The surface this nanobody covers is a mostly helical patch, with an adjoining loop, on an ANTAR domain-containing protein from Cellulomonas pakistanensis. All structures here are computed, and each change in binding reflects how a structure prediction rates that variant's interface, not a measurement.

The target sequence: MTTPGPGADDRGDDREMWVLLEAQMERHATVNQAIGCLMARRGCDVDDALLILVEHCLHRHITIHEAATQALAGTV

The starting nanobody: QVQLVESGGGLVQPRGSLRLSCAASGFISDIILMSWYRQAPGKEREMVSTILVKGGATNYSDSVKGRFTISRDNAKNTVYLHMNSLKPEDTAVYYCNAFDGYDRPWGQGTQVTVSS

Computed backbone of the complex, before any changes:
């Protein structure tokens, strides 16, 4: 839980912060799922699976979330 | 925003050694991977070495394996490239890069020249 933004008791600011935090958590969850999927599929450890995702990002010029989505779909 | 500053480049004799430094500052908490690349005149920029921030796993290009070592200072967000057994072919501008899963900032580079 992050601290509230400037301006106390602003429901708009609180809602925006929650939406941003939720989106970040969902992106992390997708990446973690892809790591687990790669570990199982490739028979490798966490560091190797993460390296596969990162190298895919660098090669394809995509974000880690996009690479994770592709890994879950079986195209990595 | 992440800022990267390379240092430690210079002129060195063949078979000599040099240590490059890359200091990361700014919003650095999400960095996943830090890397060294190099670009010689007339050639494409190529990967030299990478290090995963978490876990510390490293990788090297075939041209530098056994001669170069990448390391990270646990107390600082500084990555080093220890270059040994330097050859004229290692002459290039060396660039530091960080990747946080979304953005891939680069440093301005540091020149390494190995005299022939």
């Amino acid at each position: 839980m992050t601290t509230p933004g400037p301006g106390a008791d602003d429901r708009g600011d609180d809602r925006e912060m929650w939406v941003l935090l939720e989106a970040q958590m969902e992106r992390h969850a997708t990446v973690n799922q892809a790591i687990g999927c790669l570990m199982a599929r490739r028979g490798c450890d966490v560091d190797d699976a993460l390296l596969i995702l990162v190298e895919h990002c660098l090669h394809r010029h995509i974000t880690i979330h996009e690479a994770a989505t592709q890994a879950l779909a079986g195209t990595v | 925003q992440v800022q990267l500053v390379e240092s430690g480049g210079g002129l060195v004799q063949p078979r000599g050694s040099l240590r490059l430094s890359c200091a990361a500052s700014g919003f650095i908490s999400d960095i996943i991977l830090m890397s060294w690349y190099r670009q010689a005149p007339g050639k494409e920029r190529e990967m030299v070495s990478t290090i995963l921030v978490k876990g510390g796993a490293t990788n090297y290009s075939d041209s530098v394996k056994g001669r170069f070592t990448i390391s990270r200072d646990n107390a600082k967000n500084t990555v080093y490239l220890h270059m040994n057994s330097l050859k004229p072919e290692d002459t290039a501008v060396y660039y530091c890069n960080a990747f946080d899963g979304y953005d891939r900032p680069w440093g301005q580079g540091t020149q390494v020249t190995v005299s022939s």

Residues are numbered sequentially along each chain, without an antibody numbering scheme. At the start, the binder's I32, L33 and L52 lie against the target helix at L50, V54 and D47, while its third binding loop, CDR3, reaches from target V54, C57 and L58 over to T63 and I64. Each step makes substitutions in the template, the best design so far, and is compared with it.

Q: What does L52->K + A57->H do in CDR2?

A: Predicted binding is weaker. Binder L52 rests against target D47 and L50, and A57 grazes D47. Lysine might seem a natural partner for that aspartate, but the variant cannot be placed reliably, so its contacts are unknown. Losing leucine's fit against L50 is one possible cost.

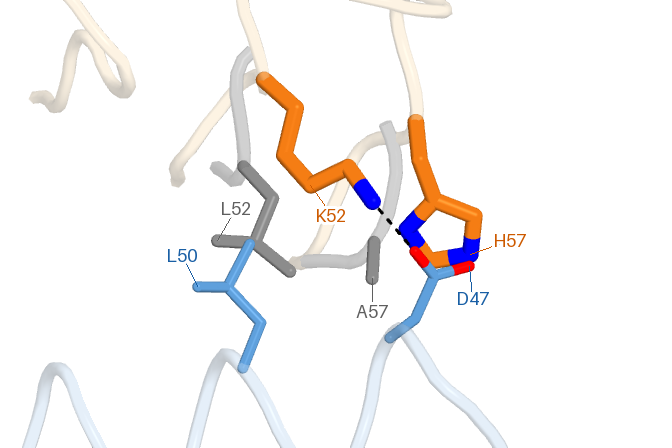
L52->K + A57->H near target D47 and L50, with old side chains gray, new ones orange and target residues blue, as in all the close-ups. Throughout, dashed lines are the polar contacts of just the one model drawn; only those that persist from model to model count as bonds in the text.

Q: How about Y102->N, in CDR3?

A: Predicted binding is about the same, and the template stays. The tyrosine hydrogen-bonds to target R27 and lies against R27, T63 and I64, whereas asparagine only brushes T63. The ring's contacts look substantial, yet they appear to be dispensable.

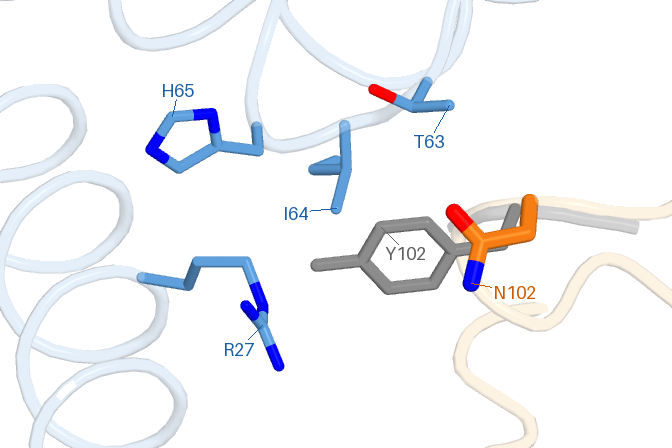
Y102->N with target R27, T63, I64 and H65.

Q: What happens with F99->W + Y102->Q, both in CDR3?

A: The pair is computed to be unfavorable, and its pose is uncertain. Binder F99 normally covers target V54, C57 and L58, a nonpolar patch where tryptophan may be too bulky. Since position 102 has just tolerated a similar amide, suspicion falls on the tryptophan, though this step does not isolate it.

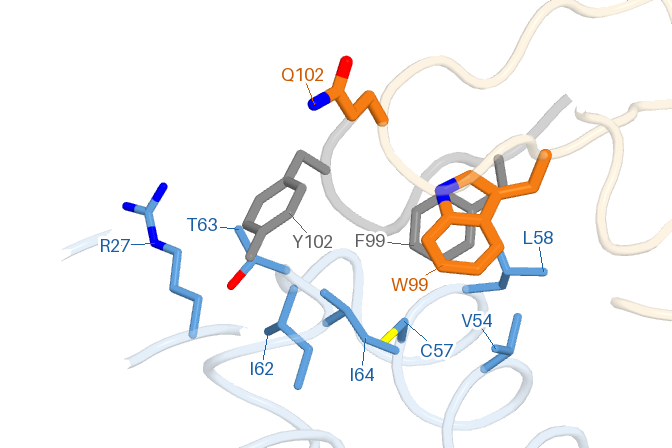
F99->W + Y102->Q with target R27, V54, C57, L58, I62, T63 and I64.

Q: And F99->L on its own?

A: This is a poorer predicted binder, with no dependable pose. Leucine is still hydrophobic, but it lacks the broad, flat face that phenylalanine presents to target V54, C57 and L58. Shape seems to matter here along with oiliness.

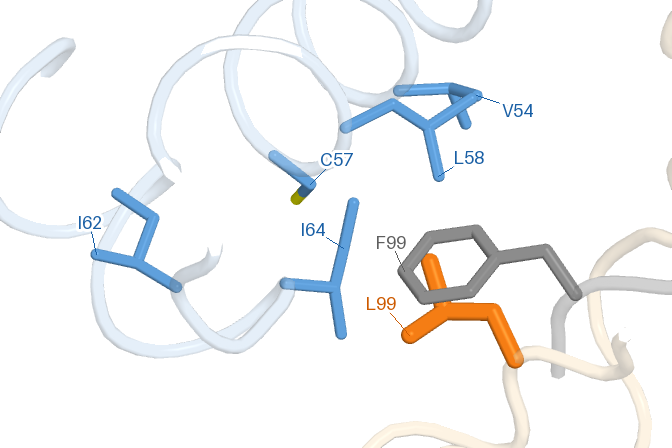
F99->L with target V54, C57, L58, I62 and I64.

Q: What about F99->H?

A: The predicted effect is negative, and the binder's placement is unresolved. Histidine offers a flat ring, but a smaller and more polar one, probably a poor match for the target's valine, cysteine and leucine. The patch appears to prefer phenylalanine's particular mix of size, shape and hydrophobicity.

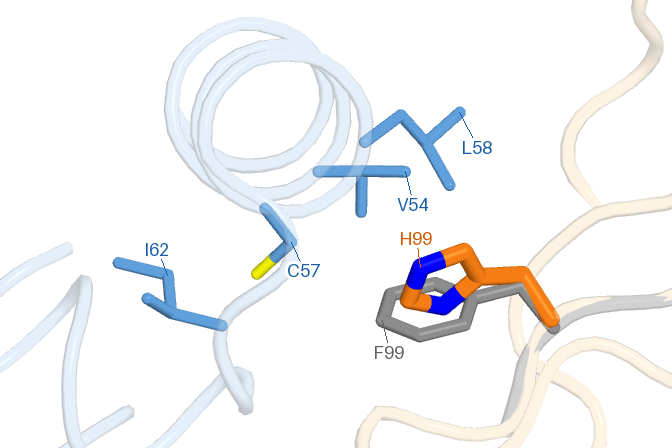
F99->H laid onto the template's pose, with target V54, C57, L58 and I62.

Q: How does L33->I + K54->L fare, across CDR1 and CDR2?

A: Predicted binding weakens. In the template, binder L33 meets target V54, and binder K54 just reaches target D47. Isoleucine moves the side chain's branch nearer the backbone, while leucine removes a positive charge near an acid. Either could matter, and the pose is too uncertain to tell.

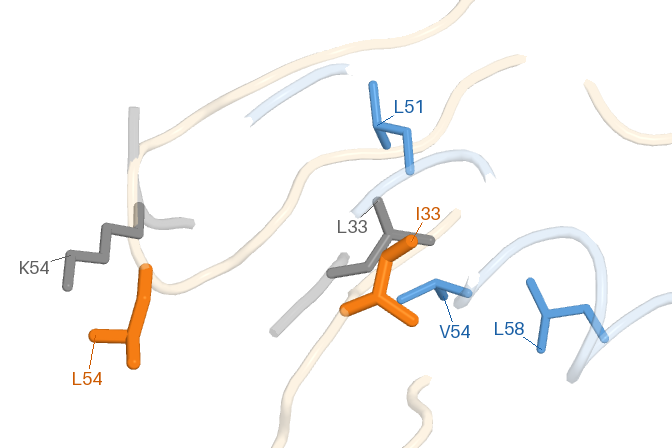
L33->I + K54->L with target L51, V54 and L58.

Q: What comes of L33->K + N59->G, in the same two loops?

A: The combination is computed to be unfavorable, and no trustworthy pose emerges. Lysine brings a charge to a position facing the target's nonpolar V54, and glycine deletes a side chain that lightly touches target E55. Both are plausible liabilities.

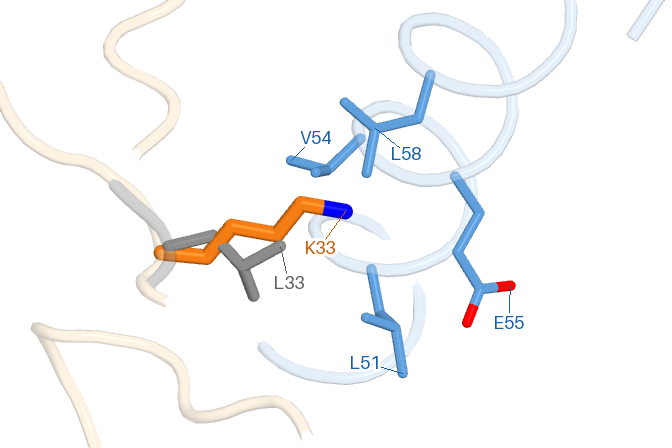
L33->K laid onto the template's pose, with target L51, V54, E55 and L58.

Q: What if L33->I is paired with G101->A in CDR3?

A: The result is a poorer predicted binder whose position on the target is in doubt. Binder G101 makes a backbone-to-backbone hydrogen bond with target I64, and even a methyl group might hinder that close approach. But isoleucine at 33, facing target V54, has now appeared in two weaker pairs and could be responsible instead.

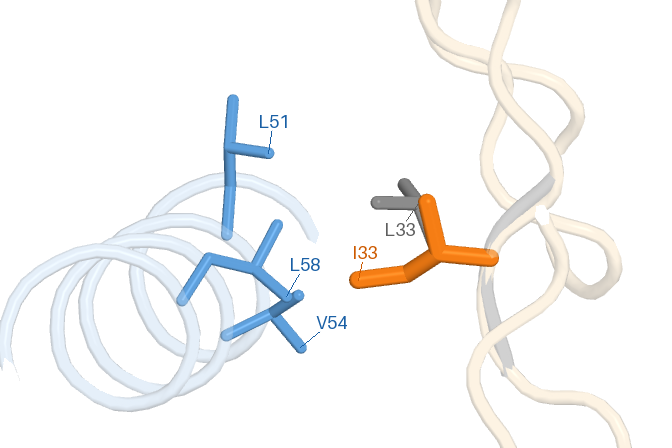
L33->I laid onto the template's pose, with target L51, V54 and L58.

Q: What is the effect of L33->V + Y102->S, in CDR1 and CDR3?

A: Predicted binding is stronger, and this becomes the template. Valine keeps the contact with target V54 using a smaller nonpolar side chain. Serine gives up tyrosine's hydrogen bond to target R27 and merely skims T63. No new contact explains the gain, and neither substitution can claim it alone.

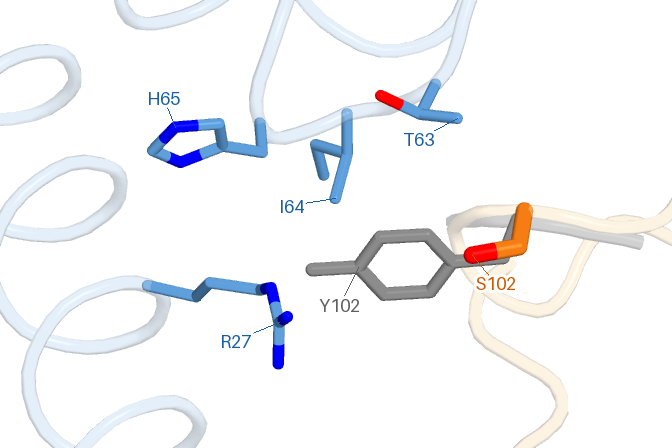
Y102->S with target R27, T63, I64 and H65.

Q: How does this template respond to F99->H + S102->G?

A: Predicted binding is much weaker, with no reliable pose. Glycine removes only serine's slight touch on target T63, though it may also loosen the loop. Histidine replaces the ring covering target V54, C57 and L58, and having been unfavorable alone, it is the likelier cause.

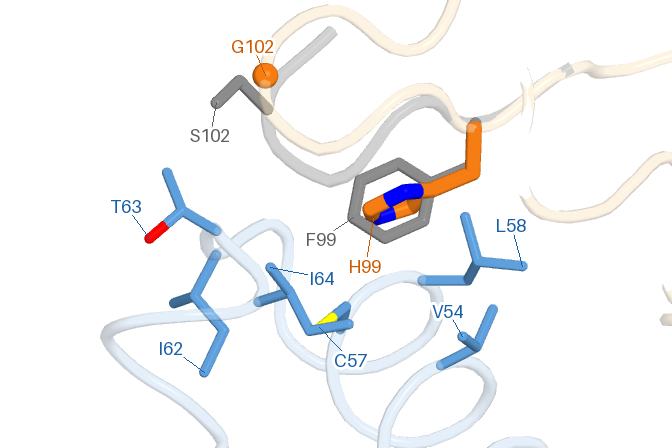
F99->H + S102->G laid onto the template's pose, with target V54, C57, L58, I62, T63 and I64.

Q: What about V33->L + S102->V?

A: The predicted effect is roughly neutral, so V33 and S102 remain. Leucine meets target V54 as valine does, and the new valine at 102 sits more fully against target T63. Elsewhere, binder N59 loses a hydrogen bond to target E55. Gains and losses may cancel, and leucine evidently remains workable at 33.

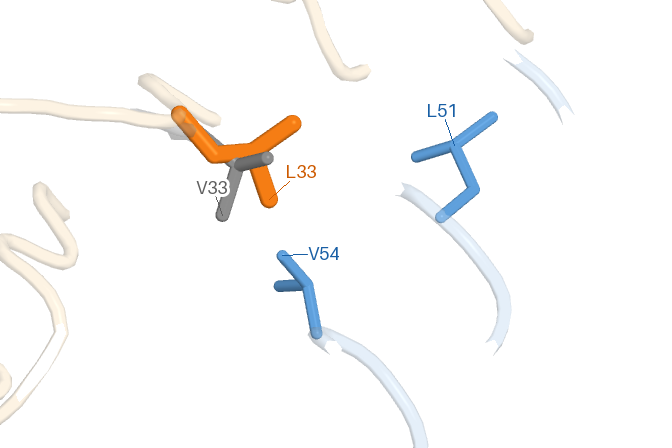
V33->L with target L51 and V54.

Q: What does N97->L do, at the base of CDR3?

A: It yields a far better predicted binder and is carried forward. Asparagine hardly reaches target L58, while leucine settles against it. With only one substitution, the credit is clear. The likely reason is that a nonpolar partner buries L58 better than a polar amide can, extending the hydrophobic contact beside binder F99.

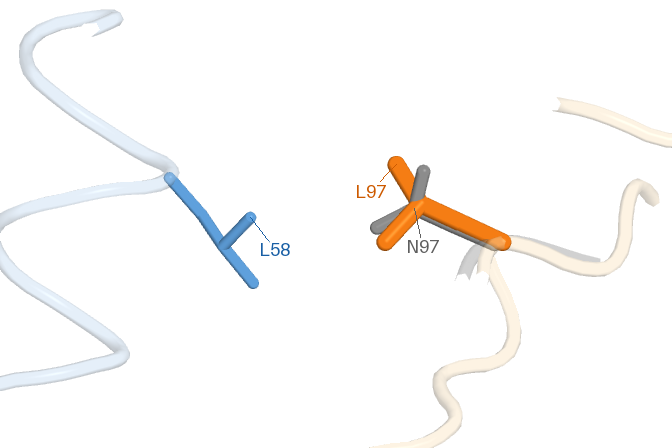
N97->L with target L58.

Q: Next, what of T50->I + S102->E, in CDR2 and CDR3?

A: The pair is computed to be favorable, and both join the template. Binder T50 only grazes target L51, but isoleucine lies against L51 and E55, and the binder's framework residue M47 gains contact with target L58. Glutamate, like serine, scarcely touches target T63. The contacts point to fuller nonpolar coverage from isoleucine, although it is not tested alone.

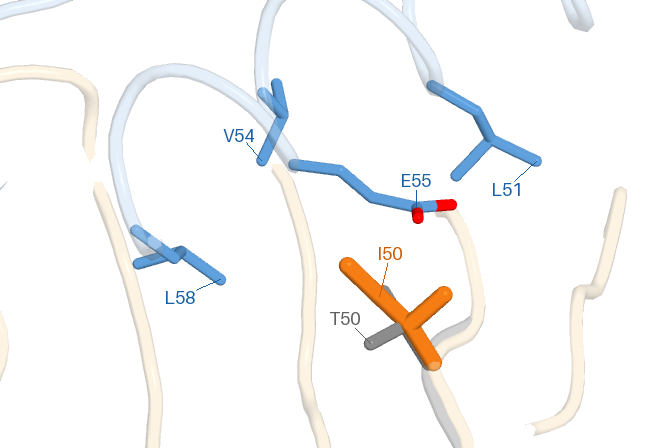
T50->I with target L51, V54, E55 and L58.

Q: How does A57->V + G101->T turn out, in those same loops?

A: The predicted effect is strongly negative. Valine keeps alanine's contact with target D47. Threonine touches target I64, but glycine's backbone hydrogen bond to it is gone, and binder R104 shifts from target H61 to C57. A side chain at 101 may disturb the loop's seating, which would also fit the earlier alanine result, though both come from paired substitutions.

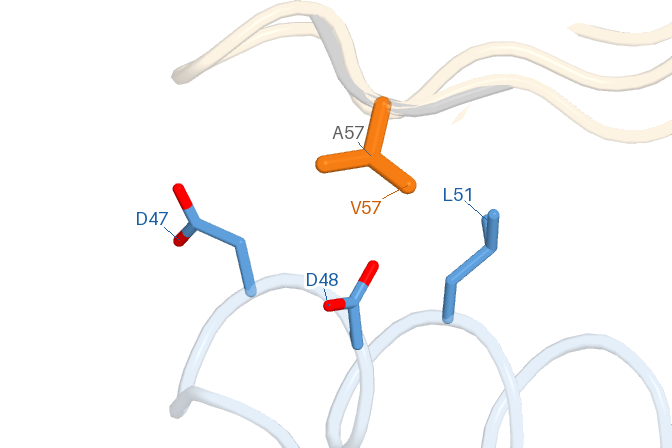
A57->V with target D47, D48 and L51, with the template laid onto the new pose.

Q: What happens with L52->I + G55->P in CDR2?

A: Predicted binding is weaker. Binder L52 by now spans target D47, L50 and L51. Isoleucine trades D47 for V54, while proline presses on D47, which glycine only brushes, and binder A57 picks up target L51. However, binder I50 loses target L51 and E55, and F99 loses target V54. The reshaped loop seems to gain local contacts at the expense of more useful ones.

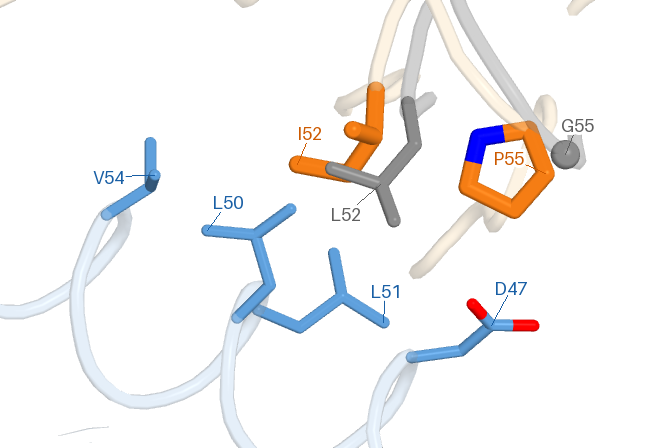
L52->I + G55->P with target D47, L50, L51 and V54.

Q: And L52->Y alone?

A: Tyrosine makes a poorer predicted binder. It reaches the same target D47, L50 and L51 as leucine, while binder M47 adds contact with target E55 and binder A57 with target L51. The contacts do not explain the drop; perhaps the bulkier ring fits less comfortably.

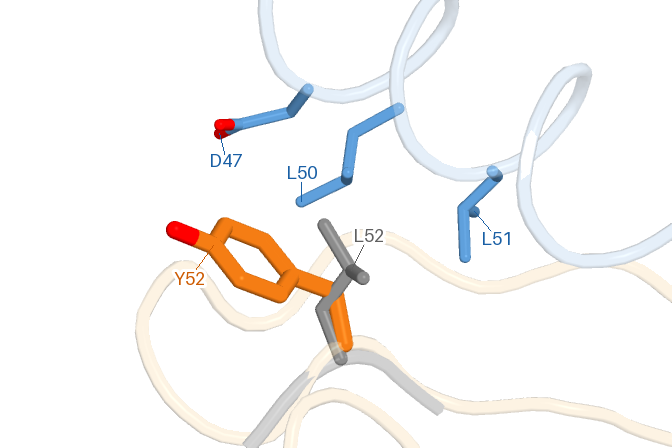
L52->Y with target D47, L50 and L51.

Q: What does L52->I + N59->V do, again in CDR2?

A: It is computed to be unfavorable, and the template stands. Isoleucine retains target D47, L50 and L51. Valine touches target L51 but cannot make asparagine's hydrogen bond to target E55. Binder M47 also loses target L58, and binder I50 loses target L51. The cost could lie in the missing bond, the disturbed packing or both.

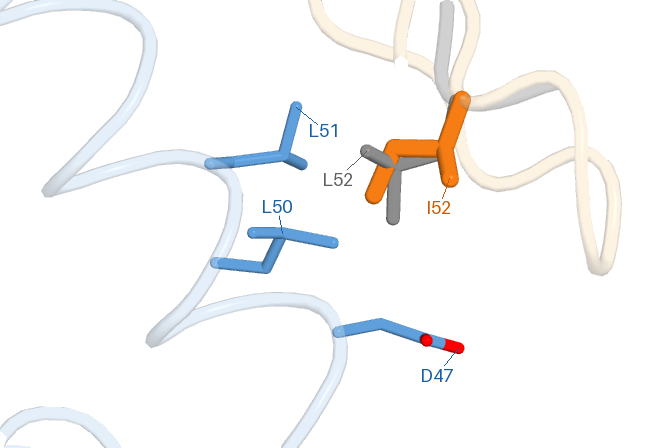
L52->I with target D47, L50 and L51.

The best design overall carries L33->V + T50->I + N97->L + Y102->E. It is a far better predicted binder than the starting nanobody, and its interface is modelled with confidence.

Its sequence: QVQLVESGGGLVQPRGSLRLSCAASGFISDIIVMSWYRQAPGKEREMVSIILVKGGATNYSDSVKGRFTISRDNAKNTVYLHMNSLKPEDTAVYYCLAFDGEDRPWGQGTQVTVSS

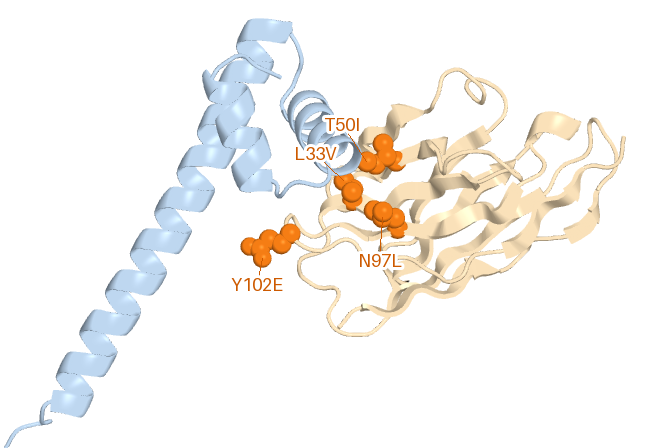
The whole final complex, with the target pale blue, the binder pale orange and side chains that differ from the start as orange spheres.

Above all, the predictions favor well-fitted nonpolar side chains along the target's L50, L51, V54, C57 and L58. The clearest evidence is for phenylalanine at binder position 99 and leucine at 97, which share target L58 with binder M47. Binder I32, I50, L52 and valine or leucine at 33 cover the rest of the helix face.

At the edges, the modelled interface uses hydrogen bonds: binder G101 to the backbone of target I64, binder N59 to target E55, and binder R104, never varied here, to the backbone of target C57 and I62. Binder position 102 is permissive and does not need an aromatic ring.

The predictions argue against replacing binder F99 or L52, even with similar residues. More tentatively, since the evidence comes from pairs, they disfavor isoleucine or lysine at 33, a side chain at 101 and the loss of asparagine at 59.